Q: The target is a Lar family restriction alleviation protein from Pseudomonadota: MAKYQCPVCGFPELREAPYSDGHGSFEICQCCGFQFGVSDNDCNVTFDEWKRVWVARGMPWESSDYLKPAGWNPKEQLKIAGLWDFET

The starting binder is a nanobody, numbered sequentially along its chain: QVQLQESGGGLVQAGGSLRLSCAVSGIPLSSYHYYWYRQAPGKQRELVAIIYRDGVTLYADSAKGRFTISRDNTKNTVYLQMDNLKPEDTAVYYCNAQTNSSSYWGQGTQVTVSS

Modelled complex:
Amino acid sequence: MAKYQCPVCGFPELREAPYSDGHGSFEICQCCGFQFGVSDNDCNVTFDEWKRVWVARGMPWESSDYLKPAGWNPKEQLKIAGLWDFET
Amino acid sequence: QVQLQESGGGLVQAGGSLRLSCAVSGIPLSSYHYYWYRQAPGKQRELVAIIYRDGVTLYADSAKGRFTISRDNTKNTVYLQMDNLKPEDTAVYYCNAQTNSSSYWGQGTQVTVSS
Repeated sequence: MAKYQCPVCGFPELREAPYSDGHGSFEICQCCGFQFGVSDNDCNVTFDEWKRVWVARGMPWESSDYLKPAGWNPKEQLKIAGLWDFET
Repeated sequence: QVQLQESGGGLVQAGGSLRLSCAVSGIPLSSYHYYWYRQAPGKQRELVAIIYRDGVTLYADSAKGRFTISRDNTKNTVYLQMDNLKPEDTAVYYCNAQTNSSSYWGQGTQVTVSS
């Protein structure tokens, strides 16, 4: 029942640690769609690059399998995670 | 019954082009991300390209500038256009569909690029 924070968008309920023993989990973040070990390792997309694209697109909820949490605020999620750096 | 069926492989000269198709049934095309992977003899399976359900595409370095992933929702089909093919592109190519909870694979189609 461990829960992990997404290093891209701050979503707090990843089911697996993004990396273990140098290997990505292959989990697709429900919130932002980053896939650990694939987007970065196979496609050379950094966390910050994906975050900036996701924010520019209006921070859409990614998953077709899971509903976004009630009251979900993606900007606040980023701020709580220390990942919001778009002001000034 | 989810089925992903690849087609369009074959023998082609270096510098040539092929278009692979992945016919999808049993799932809504628009709800999944689609991947092309390939596996050459004696090598591990490697990613080639991704198309996200919202249309965003990503490519492995080996494919950038030469390969294009796309889809046609009216035909329930995902495509891989391969241009300027090289002998090192010789492999079995696999279509894969994923969500957060599901993953489905096709049976693969052989691509052979002769020099």

A: All structures here are modeled, so every effect on binding is a prediction, not a measurement.

Q: The first mutant is R53I/N100G. Binder R53, in CDR2, forms a salt bridge with target E62, while N100, in CDR3, hydrogen-bonds to target I28, S63 and D65. True or false: the mutant binds less well than the starting design, our reference.

A: True, it is predicted to bind far less well, and no reliable pose emerges. Both mutations remove polar side chains that probably anchor the loops, though their effects can't be separated.

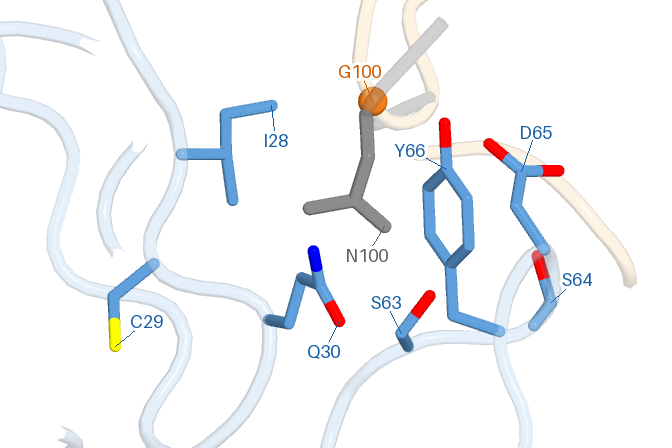
N100G overlaid on the reference pose near target I28, S63 and D65, with the old side chain gray, the new residue orange and target residues blue. Throughout, dashed lines are the polar contacts of just the one model drawn; the text follows the consensus of the predictions, so the two can differ.

Q: Binder Y35, in CDR1, hydrogen-bonds to target Q35, and L58, in CDR2, rests against target S39, C43 and V45. How would Y35K/L58Y change the interaction?

A: It would weaken it greatly, the model suggests, leaving no dependable pose. Lysine may replace the ring poorly, or tyrosine may crowd the leucine's site.

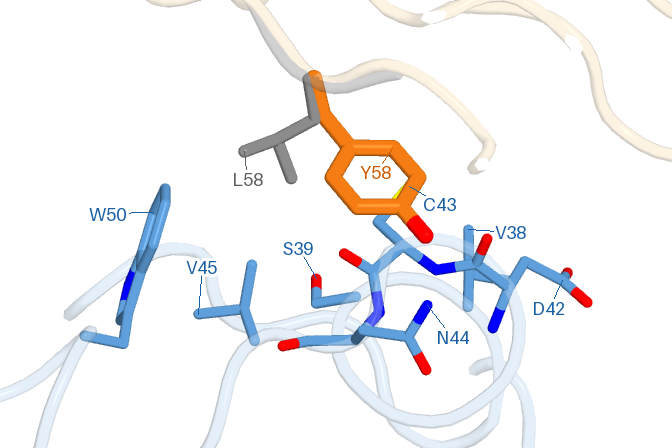
L58Y overlaid on the reference pose beside target S39, C43 and V45.

Q: In CDR3, S101 hydrogen-bonds to target D65 through both backbone and side chain. After S101G, does the binder bind more or less avidly?

A: Much less avidly, by prediction. Only the backbone bond survives, and binder L58 loses contact with target S39. Glycine offers D65 no side chain and may loosen the loop.

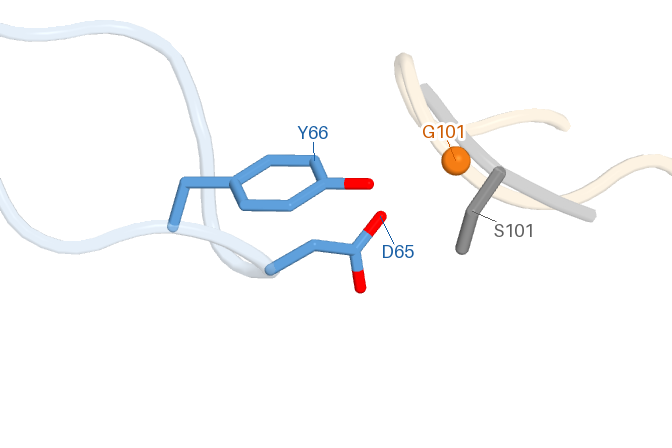
S101G beside target D65 and Y66.

Q: In CDR1, the backbone of S31 bonds to target S64, and H33 hydrogen-bonds to target E62. Assess whether S31G/H33E damages binding.

A: It does; predicted binding suffers badly, and the complex can't be modeled with confidence. A glutamate facing target E62 would plausibly be repelled, although the glycine may contribute too.

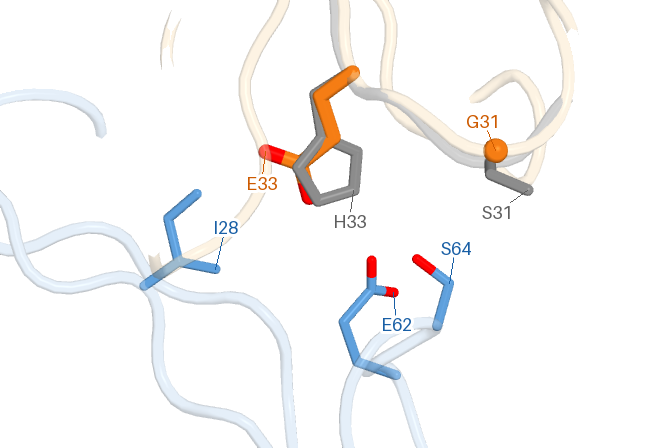
S31G/H33E overlaid on the reference pose near target I28, E62 and S64.

Q: D54, in CDR2, pairs with target R57 but also lies near the like-charged target E62. Q98, in CDR3, hydrogen-bonds to target Q35. What's D54W/Q98W likely to do to binding?

A: Likely diminish it sharply, with no trustworthy pose predicted. The salt bridge is no longer possible, and these polar sites may lack room for large rings.

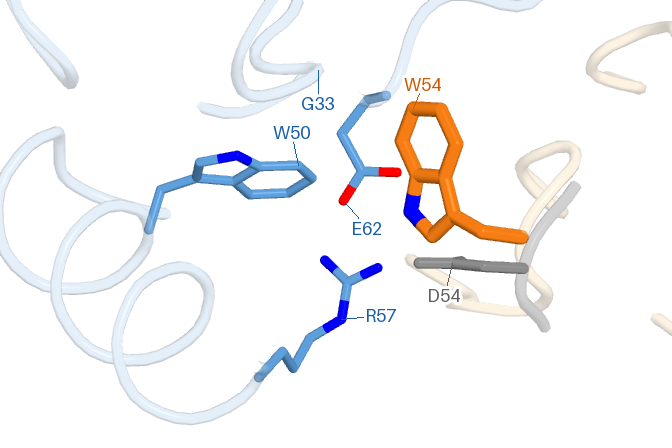
D54W near target W50, R57 and E62.

Q: In CDR2, Y52 hydrogen-bonds to target G33 and S39 and lies against target W50, while Y59 only grazes target D42 and C43. Would the binder bind better or worse after Y52F/Y59R?

A: Far worse, according to the model, which finds no convincing pose. Phenylalanine keeps the bulk without the bonding hydroxyl, and arginine adds a charge, but which matters is unclear.

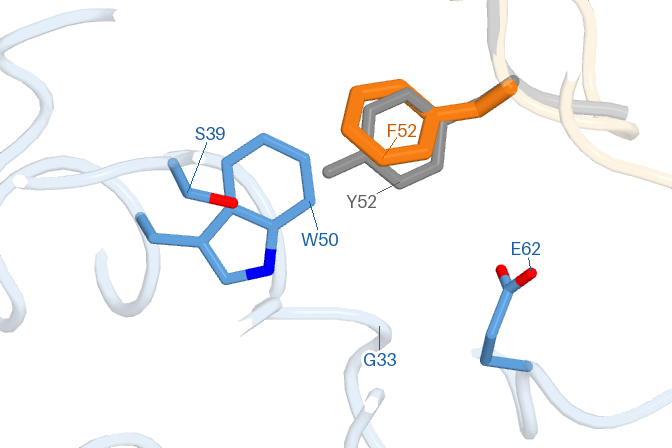
Y52F overlaid on the reference pose among target G33, S39 and W50.

Q: Binder S31 has its backbone bond to target S64, and N100 its bonds to target I28, S63 and D65. True or false: with S31N/N100D, the binder no longer binds as well as the reference.

A: True, it is predicted to bind less well. N31 keeps the bond and adds packing against S64. D100 still bonds to S63 and reaches target R15, but loses its bonds to I28 and D65, and binder S101 loses its backbone bond to D65. Placing a negative charge beside D65 is a plausible cause.

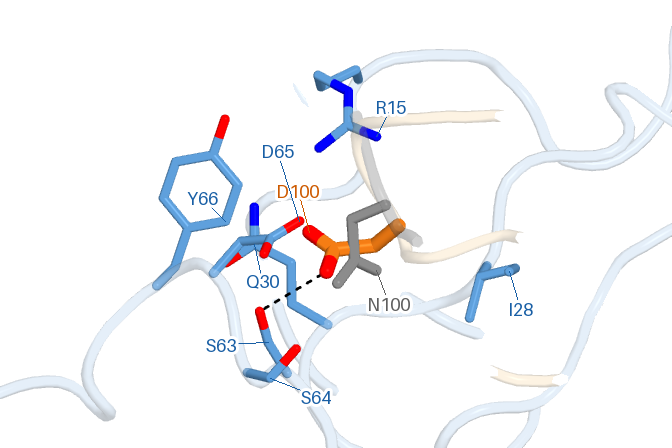
N100D among target R15, I28, S63 and D65.

Q: Binder D54 sits between target R57 and E62, and Y59 skims target D42 and C43. How would D54S/Y59N change the interaction?

A: It would weaken it, in the model. Both new residues make only marginal contact. Losing the salt bridge to R57 may outweigh any relief from repulsion by E62, though Y59N isn't ruled out.

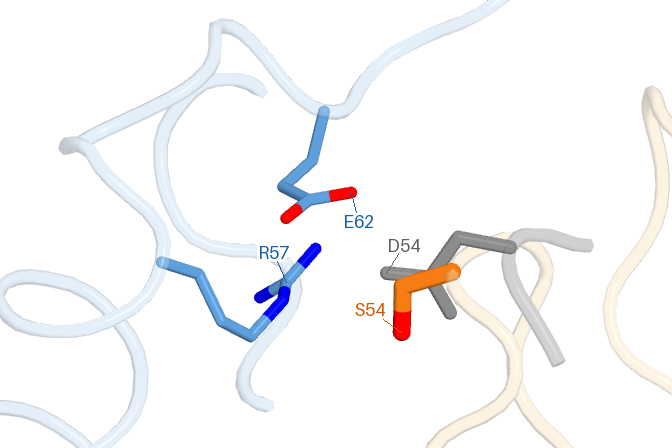
D54S near target R57 and E62.

Q: Binder S31 bonds to target S64, and S101 to target D65. After S31N/S101L, does the binder bind more or less avidly?

A: More avidly, the prediction says, so this becomes the reference. Both backbone bonds persist, while N31 now packs against S64, and L101 against target D65 and Y66. Binder H33 also settles against target I28 and E62. Added packing seems to more than repay the lost serine side-chain bond, though neither mutation can claim sole credit.

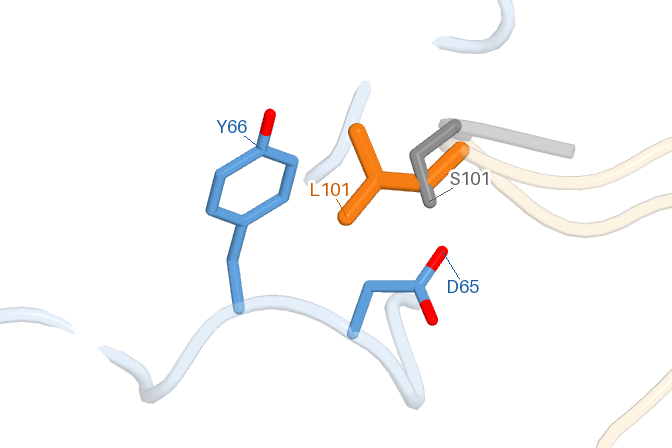
S101L beside target D65 and Y66.

Q: Binder H33 now rests on target I28 and E62, and V56, in CDR2, on target W50 and R57. Assess whether H33R/V56F damages binding.

A: It doesn't; predicted binding improves, and both mutations are carried forward. R33 stays against I28, forms a salt bridge with E62 and bonds to the backbone of target G33, a bond that binder Y52 gives up. F56 covers W50 and R57 and also reaches target V53. Charge pairing and broader hydrophobic contact could both help.

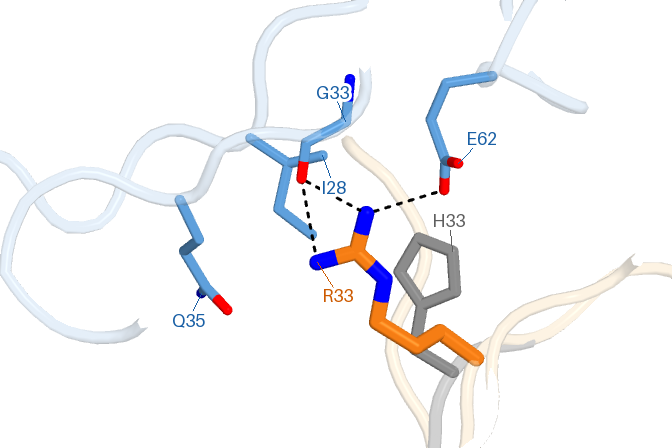
H33R among target I28, G33 and E62.

Q: Binder N31 and R53 both lie against target S64, and R53 bonds to the backbone of target E62. What's N31T/R53K likely to do to binding?

A: Likely nothing; it is predicted to bind about as well, so the reference stays. T31 keeps the backbone bond to S64 but loses the packing. K53 keeps the bond to E62 and adds one to S64. Lysine probably fills arginine's role as a long, positive hydrogen-bond donor.

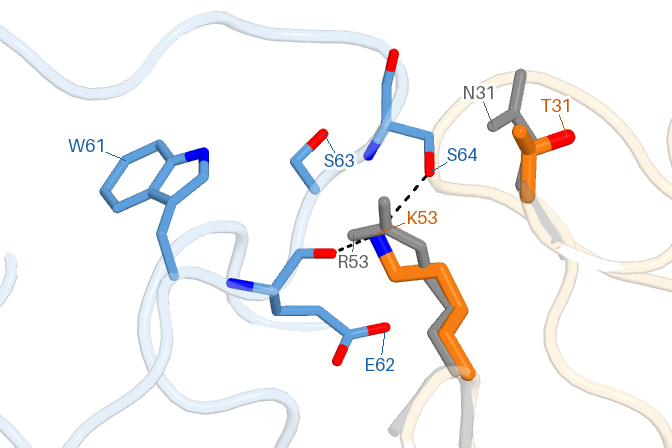
N31T/R53K along target E62, S63 and S64.

Q: Binder L58 touches target C43 and V45. Would the binder bind better or worse after L58Y alone?

A: Worse, by prediction. Y58 retains both contacts and adds target W50, so the contacts don't explain the decline. A rigid ring may simply fit less comfortably than leucine.

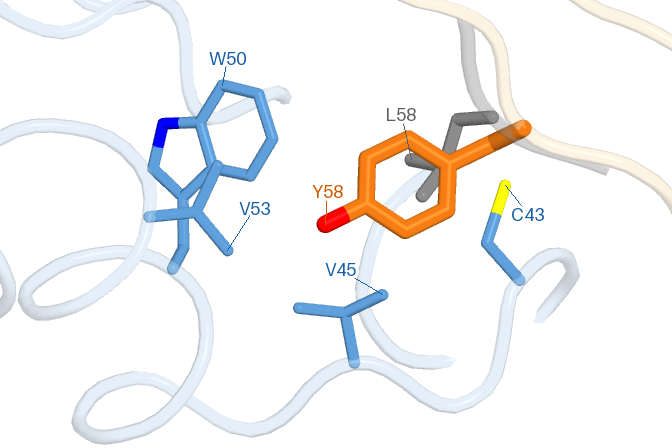
L58Y beside target C43, V45 and W50.

Q: Take binder L58 again, on target C43 and V45, together with Q98, which bonds to target Q35. True or false: with L58Y/Q98T, the binder no longer binds as well as the reference.

A: True, it is expected to bind less well. Y58 again adds target W50, while the shorter T98 loses the bond to Q35 and just brushes target I28. Since L58Y is unfavorable by itself, the threonine's share is uncertain.

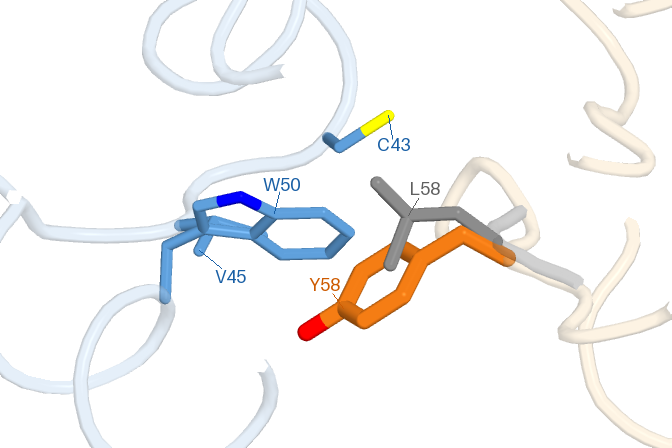
L58Y in the double mutant, near target C43, V45 and W50.

Q: Binder R33 lies on target I28, bonds to target G33 and pairs with target E62. How would R33Y change the interaction?

A: It would weaken it, the model indicates. Y33 still touches I28 and hydrogen-bonds to E62, but the salt bridge and the bond to G33 are gone. A neutral hydroxyl seems a poorer partner for this glutamate.

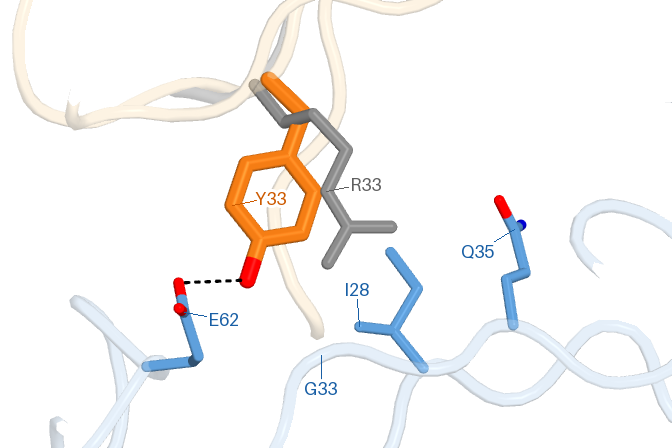
R33Y among target I28, G33 and E62.

Q: Binder Y52 by now only leans on target W50. After Y52V, does the binder bind more or less avidly?

A: More avidly, by prediction, making this the reference. V52 itself hardly reaches target R57 and E62, but binder R33 and R53 gain packing against E62, and binder Y35 regains it against target Q35. Binder L58 loses target V45. With the tyrosine's hydrogen bonds already gone, removing its ring may let the neighbors settle closer.

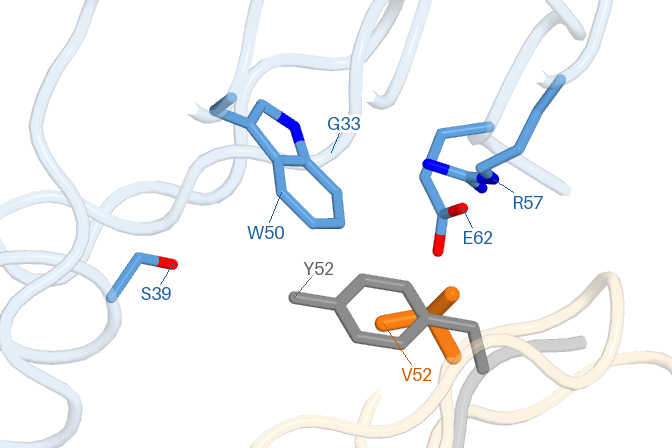
Y52V near target W50, R57 and E62.

Q: Binder R53 now bonds to the backbones of target E62 and S63 and lies against E62 and S64. Assess whether R53Y damages binding.

A: It does; predicted binding suffers. Y53 keeps only the packing against E62, and binder N31 and R33 lose packing against S64 and E62, respectively. Unlike arginine or lysine, the ring apparently can't present a donor to this backbone.

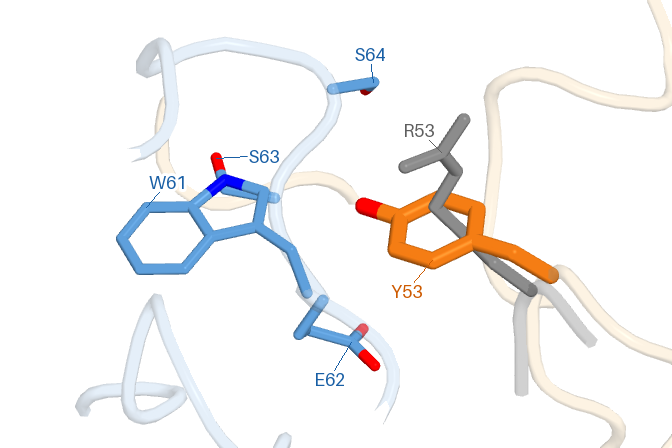
R53Y along target E62, S63 and S64.

Q: Binder R33 touches target I28, bonds to target G33 and forms its salt bridge with target E62. What's R33M likely to do to binding?

A: Likely diminish it, according to the model. M33 packs against I28 and E62 but makes neither polar interaction, and small packing gains elsewhere don't compensate. As with tyrosine, this suggests that arginine's charged tip matters.

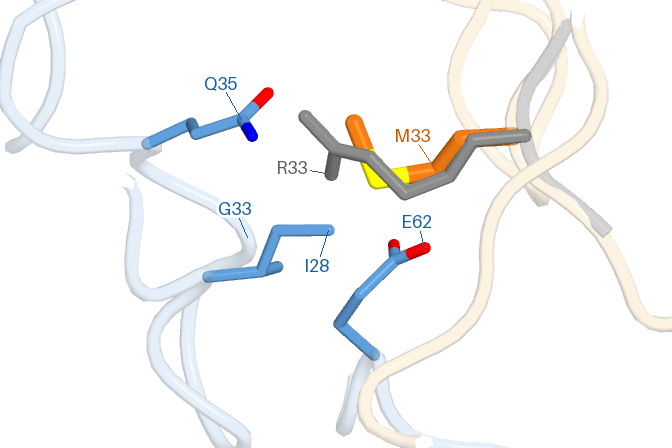
R33M among target I28, G33 and E62.

Q: Which design comes out best?

A: The one carrying S31N/H33R/Y52V/V56F/S101L, which has a confidently modeled interface and is predicted to bind far better than the start: QVQLQESGGGLVQAGGSLRLSCAVSGIPLSNYRYYWYRQAPGKQRELVAIIVRDGFTLYADSAKGRFTISRDNTKNTVYLQMDNLKPEDTAVYYCNAQTNLSSYWGQGTQVTVSS

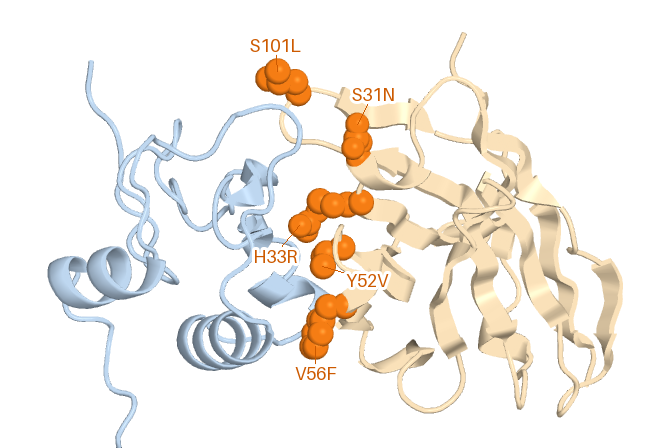
The final complex, with the target pale blue, the binder pale orange and the side chains that differ from the start as orange spheres.

Q: What does this target want from a binder?

A: The predictions favor positive hydrogen-bond donors around target E62: arginine at binder position 33, and arginine or perhaps lysine at 53. Along target S63 to Y66, they favor a neutral asparagine at 100 and side chains that add packing to backbone bonds, as N31 and L101 do. Binder F56 and L58 cover the hydrophobic surface around target W50, and a small valine suits 52 once R33 and F56 are present. The best design also keeps D54 paired with target R57, and Y35 and Q98 bonded to target Q35.

The predictions argue against glycine at 101, tyrosine at 33, 53 or 58, and methionine at 33. On the weaker evidence of paired mutations, they also disfavor acidic residues at 33 or 100, facing target E62 and D65, and giving up the aspartate at 54.